# Fitting a nanobody to an anti-sigma factor antagonist

How does a binder cover a helical surface where leucines and phenylalanines lie beside charged arginine and lysine? It has to shield the oily side chains from water while leaving the charges solvated or paired. That is the problem posed by our target, an anti-sigma factor antagonist from Bacteroidales.

Target sequence: MEKYEIHSVGSVLDSNTSGDEQAKIVALIEQGHSVALDLSGCSYVSSAGLRVMLYAFKLAKAKSRDVCLVGVSQEVKDVMHMTGFDKFFRFYQTLDELSQP

Starting nanobody: EVQLLESGGGLVQPGGSLRLSCAASGFTLPVFASSWVRQAPGKGPEWVSGIVPSIDLIYYADSVKGRFTISRDNSKNTLYLQMNSLRAEDTAVYYCAKLVIDDEYSYRLYRGQGTLVTVSS

Folding the sequences together gives this model.
């Protein structure tokens, strides 16, 4: 059973907020955690936000950990599908799904 | 005008090799990600391989890992896919795709017209 540390992203993940968000996510992964990025409250994800998600994946993979995405919009999923980024992440609709076996 | 032109497709026997090229021109913004996507007859598109230069990420679909190699030549503005040990199930139209982004929330995905790869005895 995969155990995730939950990190909830604010209303916007863009070039203004992504540095702080990345630092928090990196700290969790460096502590040896797999991370669930909760985007259910996030209405906008920019290119800086996509970079944070991909960097988190790369760092977690290097440490044999996982990153999953919760509440990602269909628009972001569509971009991820055409680039293959959707292969990096397990997707959940809600945080409640993470507690299921 | 942004243009992506794939080439290098053709008919090849199982076990053979091909190298696909994607020549890019007309981009005025940095390319965030480049990828190869394929579509077999009667099927939906299947992502094959990708590159994200800003984080030094190169990645492959499990079905092609170990057989295909993505690379690029920045001096020629060209993306490559070296395909070895080809199998009948690799038969598809191969497209290169590039994701371009500005400083805001906008994404723009460009895709070429594709090059046909047929793997058959």
């Amino acid at each position: 059973m995969e155990k995730y540390e939950i990190h909830s992203v604010g209303s916007v993940l863009d070039s203004n907020t992504s540095g702080d968000e990345q630092a928090k996510i990196v700290a969790l992964i460096e502590q040896g955690h797999s991370v669930a990025l909760d985007l259910s409250g996030c209405s906008y994800v920019s290119s800086a936000g996509l970079r944070v998600m991909l960097y988190a994946f790369k760092l977690a993979k290097a440490k044999s950990r996982d990153v999953c995405l919760v509440g990602v919009s269909q628009e972001v999923k569509d971009v991820m599908h055409m680039t293959g980024f959707d292969k990096f992440f397990r997707f959940y609709q809600t945080l409640d799904e993470l507690s299921q076996p | 005008e942004v243009q992506l032109l794939e080439s290098g497709g053709g008919l090849v026997q199982p076990g053979g090799s091909l190298r696909l090229s994607c020549a890019a021109s007309g981009f005025t913004l940095p390319v965030f990600a480049s990828s190869w996507v394929r579509q077999a007859p009667g099927k939906g598109p299947e992502w094959v391989s990708g590159i994200v230069p800003s984080i030094d990420l190169i990645y492959y679909a499990d079905s092609v890992k170990g057989r295909f190699t993505i690379s690029r030549d920045n001096s020629k503005n060209t993306l490559y896919l070296q395909m070895n040990s080809l199998r009948a199930e690799d038969t598809a139209v191969y497209y290169c795709a590039k994701l371009v982004i500005d400083d805001e929330y906008s994404y723009r995905l460009y895709r070429g017209q594709g090059t046909l790869v047929t793997v058959s005895s």

All structures and binding changes here come from a predictive model, with nothing measured at the bench. Numbering runs sequentially along each chain, without an antibody scheme. Each mutant is made from, and compared with, the best nanobody so far, which we call the working design.

## 1. Leu99Pro

We begin in CDR3, where Leu99 rests against the target's Thr83. With proline, predicted binding is unchanged, and we keep leucine. Proline still reaches that threonine, which may be all this position needs to do.

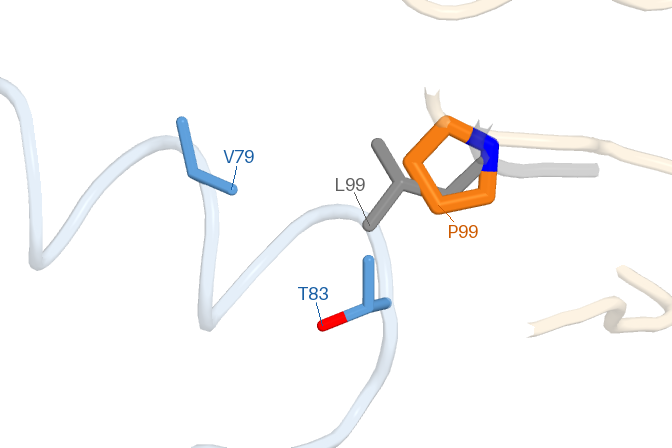
Leu99Pro, with the old side chain gray, the new one orange, and target Val79 and Thr83 blue. Each close-up shows one of several predicted models, with close polar atoms joined by dashes; the description keeps to bonds found in a majority of the models.

## 2. Tyr59Ile

Tyr59, in CDR2, hydrogen-bonds to the backbone of target Thr83 and lies against Phe85 and Phe88. Isoleucine gives about the same predicted affinity, so tyrosine stays. The hydrogen bond goes, but isoleucine keeps both phenylalanines and adds target Phe57, perhaps an even trade.

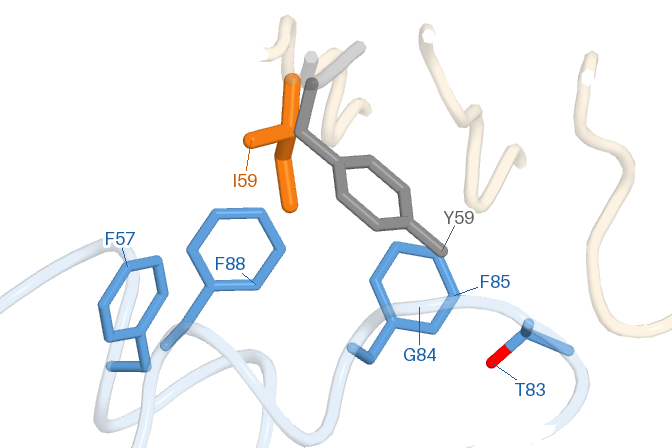
Tyr59Ile beside target Phe57, Thr83, Phe85 and Phe88.

## 3. Tyr59His

Now histidine replaces that tyrosine, with its backbone bond and aromatic neighbors. Predicted binding is again unchanged, and the substitution is set aside. Histidine touches only target Phe88, suggesting that the hydrogen bond is dispensable.

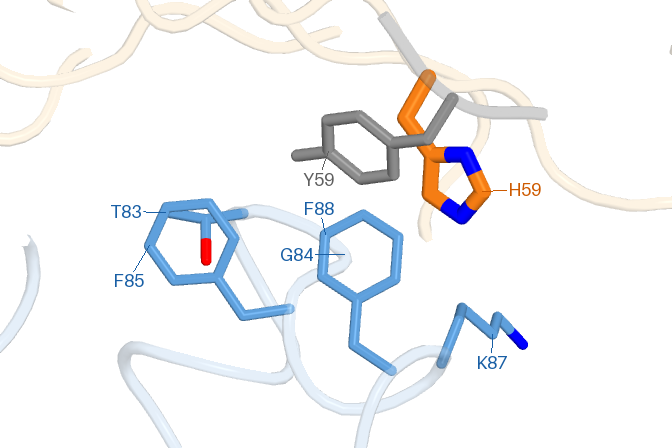
Tyr59His near target Thr83, Phe85 and Phe88.

## 4. Phe32Ser

In CDR1, Phe32 sits among the target's Leu50, Arg51, Leu54 and Phe85. The serine mutant is less likely to bind, by the model, and we drop it. No reliable pose emerges, but a small polar side chain presumably leaves that patch uncovered.

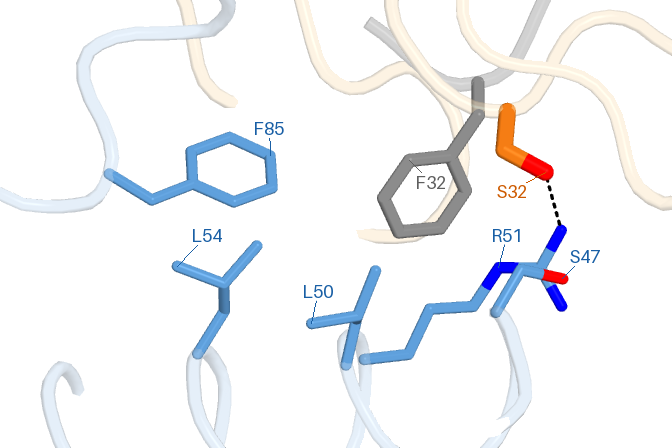
Phe32Ser among target Leu50, Arg51, Leu54 and Phe85.

## 5. Phe32Arg

What about arginine in place of the ring on that same patch? Predicted affinity is lower, so Phe32 remains. The pose is uncertain, though a positive charge plausibly fits poorly between the target's leucines and its own Arg51.

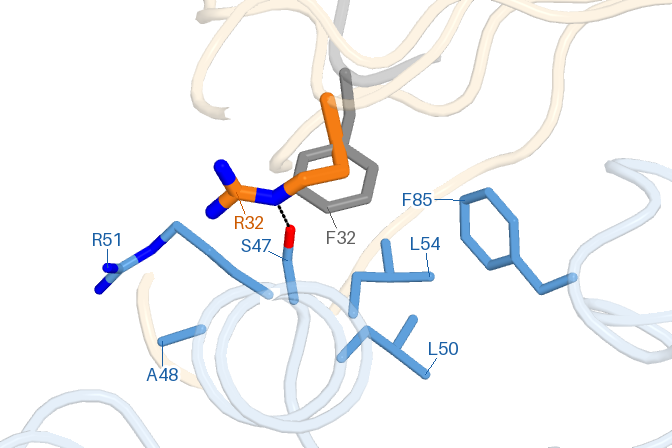
Phe32Arg with target Leu50, Arg51, Leu54 and Phe85.

## 6. Leu99Trp

Back in CDR3, the leucine touching target Thr83 becomes a bulky tryptophan. Predicted binding holds level, and we stay with leucine. Tryptophan adds target Met82, while the binder's Tyr59 loses its hydrogen bond and some packing, so the effects may cancel.

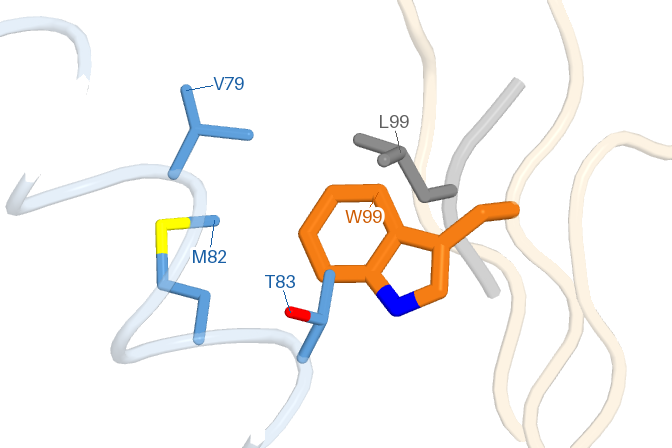
Leu99Trp beside target Val79, Met82 and Thr83.

## 7. Ser54Tyr + Ile55Val

In CDR2, Ser54 grazes target Arg51, while Ile55 meets target Arg51 and Leu54 and bonds through its backbone to Lys58. Together the substitutions reduce predicted binding, and the pair is discarded. Crowding by tyrosine is conceivable, but this mutant has no dependable pose and cannot separate the two changes.

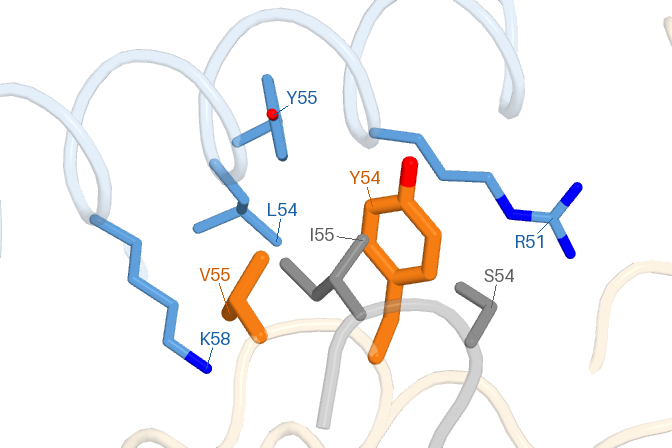
Ser54Tyr + Ile55Val near target Arg51, Leu54, Tyr55 and Lys58.

## 8. Tyr107Ile

Tyr107, in CDR3, hydrogen-bonds to the backbone of target Ser46 and touches Ser47, Leu50 and Val79. Predicted affinity hardly moves with isoleucine, so the start remains our working design. Only the target Val79 contact survives, implying that the others add little net benefit.

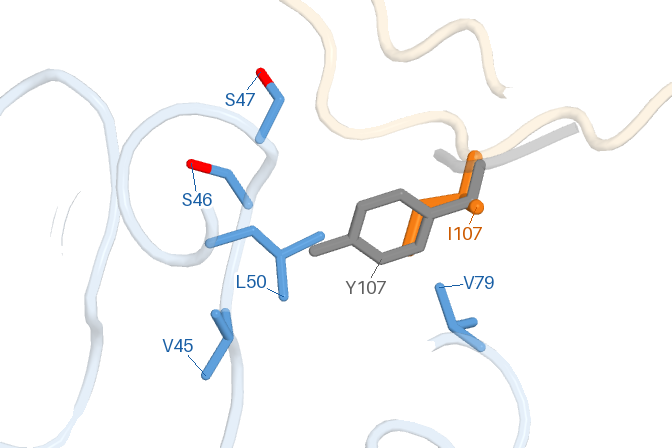
Tyr107Ile with target Ser46, Ser47, Leu50 and Val79.

## 9. Ile55Val + Ile101Phe

Here Ile55, against target Arg51 and Leu54, shrinks, while CDR3's Ile101, against target Ser47, becomes aromatic. Predicted affinity is higher, and both substitutions enter the working design.

Valine preserves the old contacts. Phe101 extends to target Leu50, which the binder's Tyr107 exchanges for target Met82. The new ring may cover the nonpolar surface more fully, although neither substitution is tested alone.

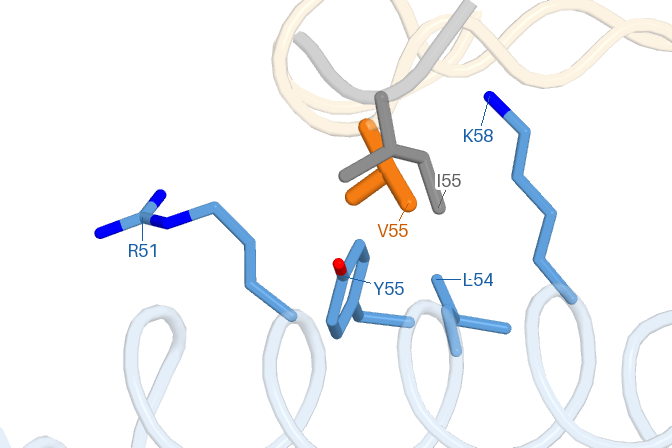
Ile55Val beside target Arg51, Leu54, Tyr55 and Lys58.

## 10. Phe32Tyr

Phe32 now touches target Ser47 as well as Leu50, Arg51, Leu54 and Phe85, and tyrosine adds just a hydroxyl. Predicted binding is reduced, so we keep phenylalanine. Tyrosine bonds to the backbone of target Arg51 but retains packing only with Phe85. Satisfying the hydroxyl seems to cost the ring its fit.

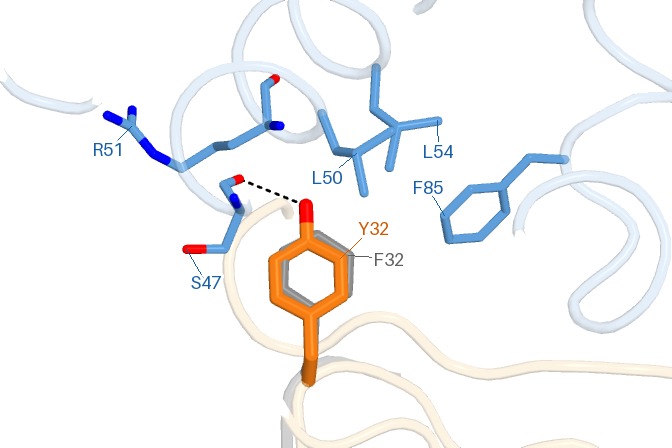
Phe32Tyr among target Ser47, Leu50, Arg51, Leu54 and Phe85.

## 11. Tyr107Pro

Proline replaces Tyr107, which currently leans on target Val79 and Met82. By the model, this mutant is more likely to bind, and it becomes the working design.

Proline keeps target Val79, the binder's Phe101 gains target Ser46 and Val79, and its Asp103 takes over from Glu104 in bonding to target Ser15. Since isoleucine made no difference earlier, proline's restricted backbone may be helping to shape the loop.

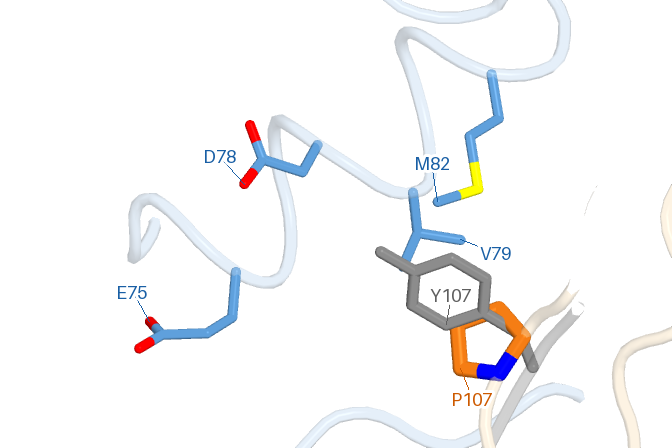
Tyr107Pro near target Glu75, Asp78, Val79 and Met82.

## 12. Val55Asn + Pro107Phe

Val55 lies against target Arg51, Leu54 and Tyr55, and Pro107 against target Val79. With both replaced, predicted affinity is far lower, and neither change is kept. There is no trustworthy pose to inspect. A polar amide on a nonpolar patch, a loosened loop, or both could be responsible.

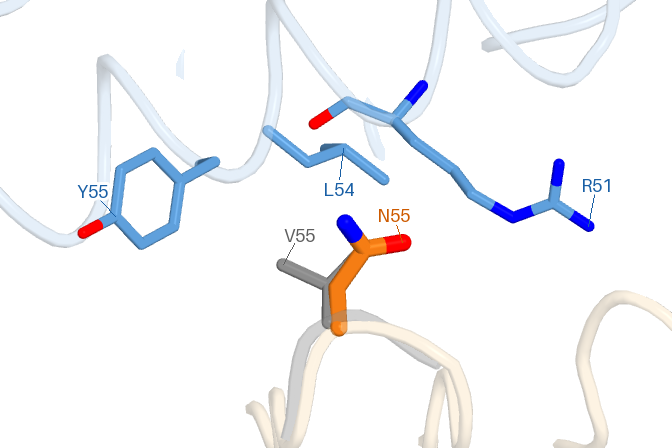
Val55Asn overlaid on the working design's pose, with target Arg51, Leu54 and Tyr55.

## 13. Phe32Leu + Asp103Glu

Phe32 covers the patch around target Leu50 and Leu54, while CDR3's Asp103 hydrogen-bonds to target Ser15, Ser46, Ser47 and Ala48. The model finds this mutant less likely to bind, so the working design stands.

Leu32 reaches only target Arg51, Glu103 engages only target Ser15, and the binder's Val55 loses packing. Either substitution could be the cause, and new framework contacts with target Met82 apparently fail to compensate.

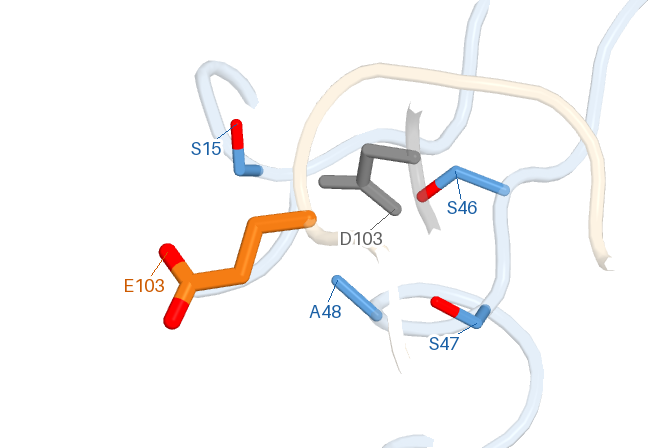
Asp103Glu beside target Ser15, Ser46, Ser47 and Ala48.

## 14. Ser54Gly + Tyr59Thr

Two side chains get smaller: Ser54, brushing target Arg51, and Tyr59, engaging target Thr83, Phe85 and Phe88. Predicted binding is reduced, and we leave the pair behind. Glycine remains peripheral, while threonine keeps the phenylalanines without the hydrogen bond. Losing that bond was tolerated before, so glycine's flexibility or threonine's short, polar side chain may matter more.

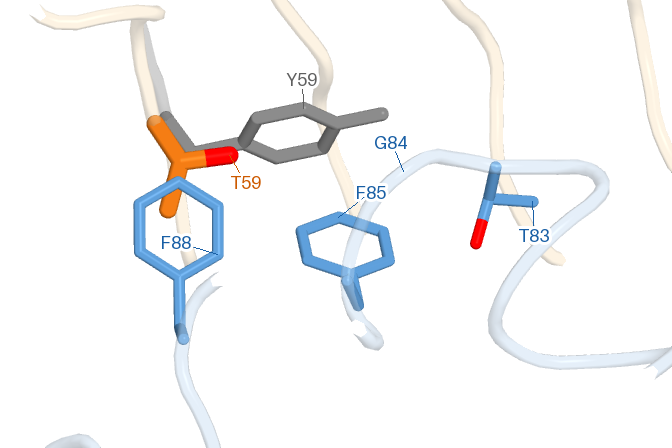
Tyr59Thr with target Thr83, Gly84, Phe85 and Phe88.

## 15. Tyr59Met

This time Tyr59 changes alone, from the same seat on target Thr83, Phe85 and Phe88. Methionine improves predicted binding, and we carry it forward.

It touches target Phe57, Phe85 and Phe88, while the binder's framework Trp47 shifts its packing toward target Phe85, Lys87 and Phe88. Isoleucine reached the same rings without benefit, so methionine's flexible, unbranched chain may fit them better, though the surrounding design has also changed.

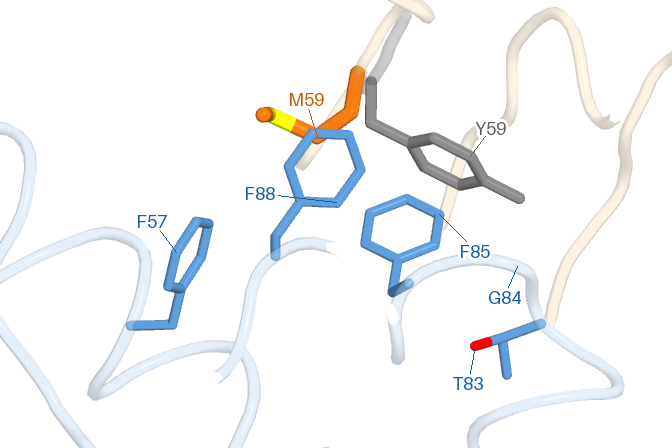
Tyr59Met beside target Phe57, Thr83, Phe85 and Phe88.

## 16. Ser54Tyr

Ser54, still at the fringe of target Arg51, now becomes tyrosine on its own. Predicted affinity is much lower, so serine stays. Tyrosine presses against that arginine, the pose shifts, and the binder's Trp47 loses target Phe85 and Phe88. Bulk here probably disturbs the wider interface, which could also explain mutant 7.

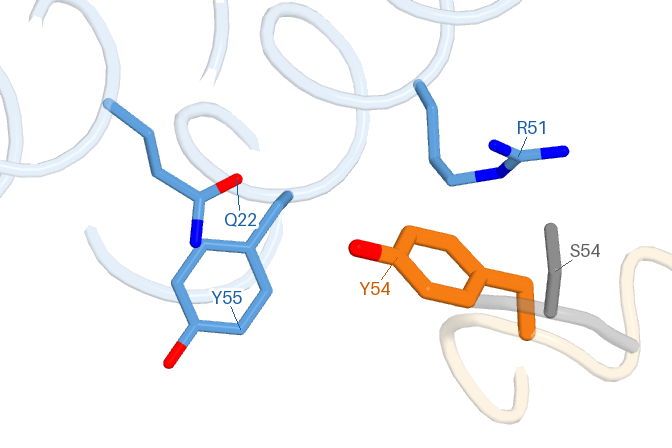
Ser54Tyr near target Gln22, Arg51 and Tyr55.

## 17. Ala33Ser

Ala33, in CDR1, makes only glancing contact with target Thr83. With serine, predicted binding is improved, and we keep the substitution. Serine's touch is just as light, so the contacts do not explain the gain.

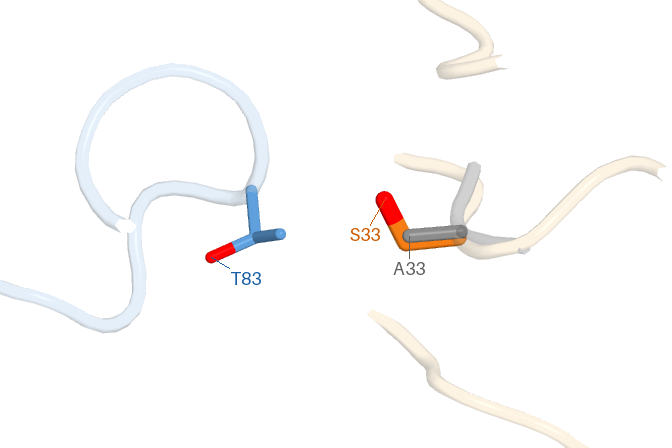
Ala33Ser beside target Thr83.

## What this target wants

The best design of the series carries Ala33Ser + Ile55Val + Tyr59Met + Ile101Phe + Tyr107Pro. Its predicted binding is greatly improved over the start, and its interface is modelled with confidence.

Final nanobody: EVQLLESGGGLVQPGGSLRLSCAASGFTLPVFSSSWVRQAPGKGPEWVSGIVPSVDLIMYADSVKGRFTISRDNSKNTLYLQMNSLRAEDTAVYYCAKLVFDDEYSPRLYRGQGTLVTVSS

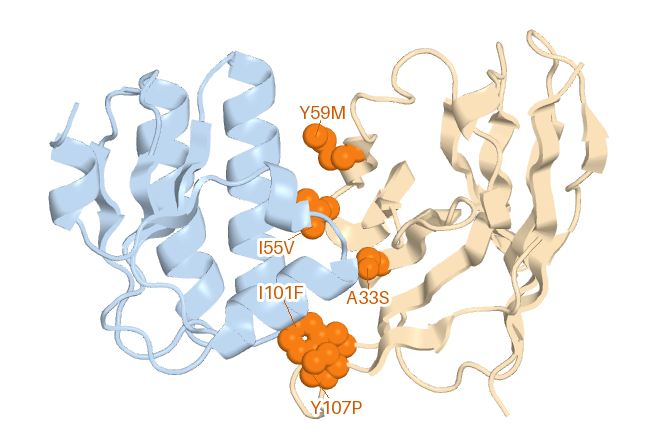
The final complex, with the target pale blue, the binder pale orange, and side chains that differ from the start as orange spheres.

The predictions favor closely fitted nonpolar side chains across the target's helices. The binder's Phe32 covers target Leu50, Arg51 and Leu54, with its Val52, Val55 and Leu57 also gathering around target Leu54. Binder Met59 and Trp47 meet target Phe85 and Phe88, while binder Phe101 and Pro107 share target Val79. Among the polar links, binder Asp56 forms a salt bridge with target Lys58, and binder Trp47 bonds to the backbone of target Thr83.

On the nanobody, then, the model prefers phenylalanine at 32, serine at 33 and 54, flexible methionine at 59 and rigid proline at 107, with Val55 and Phe101 supported as a pair. Position 99 tolerates very different nonpolar shapes. The predictions argue against polar or charged groups at 32 and a bulky ring at 54, and against giving up good packing to gain a hydrogen bond.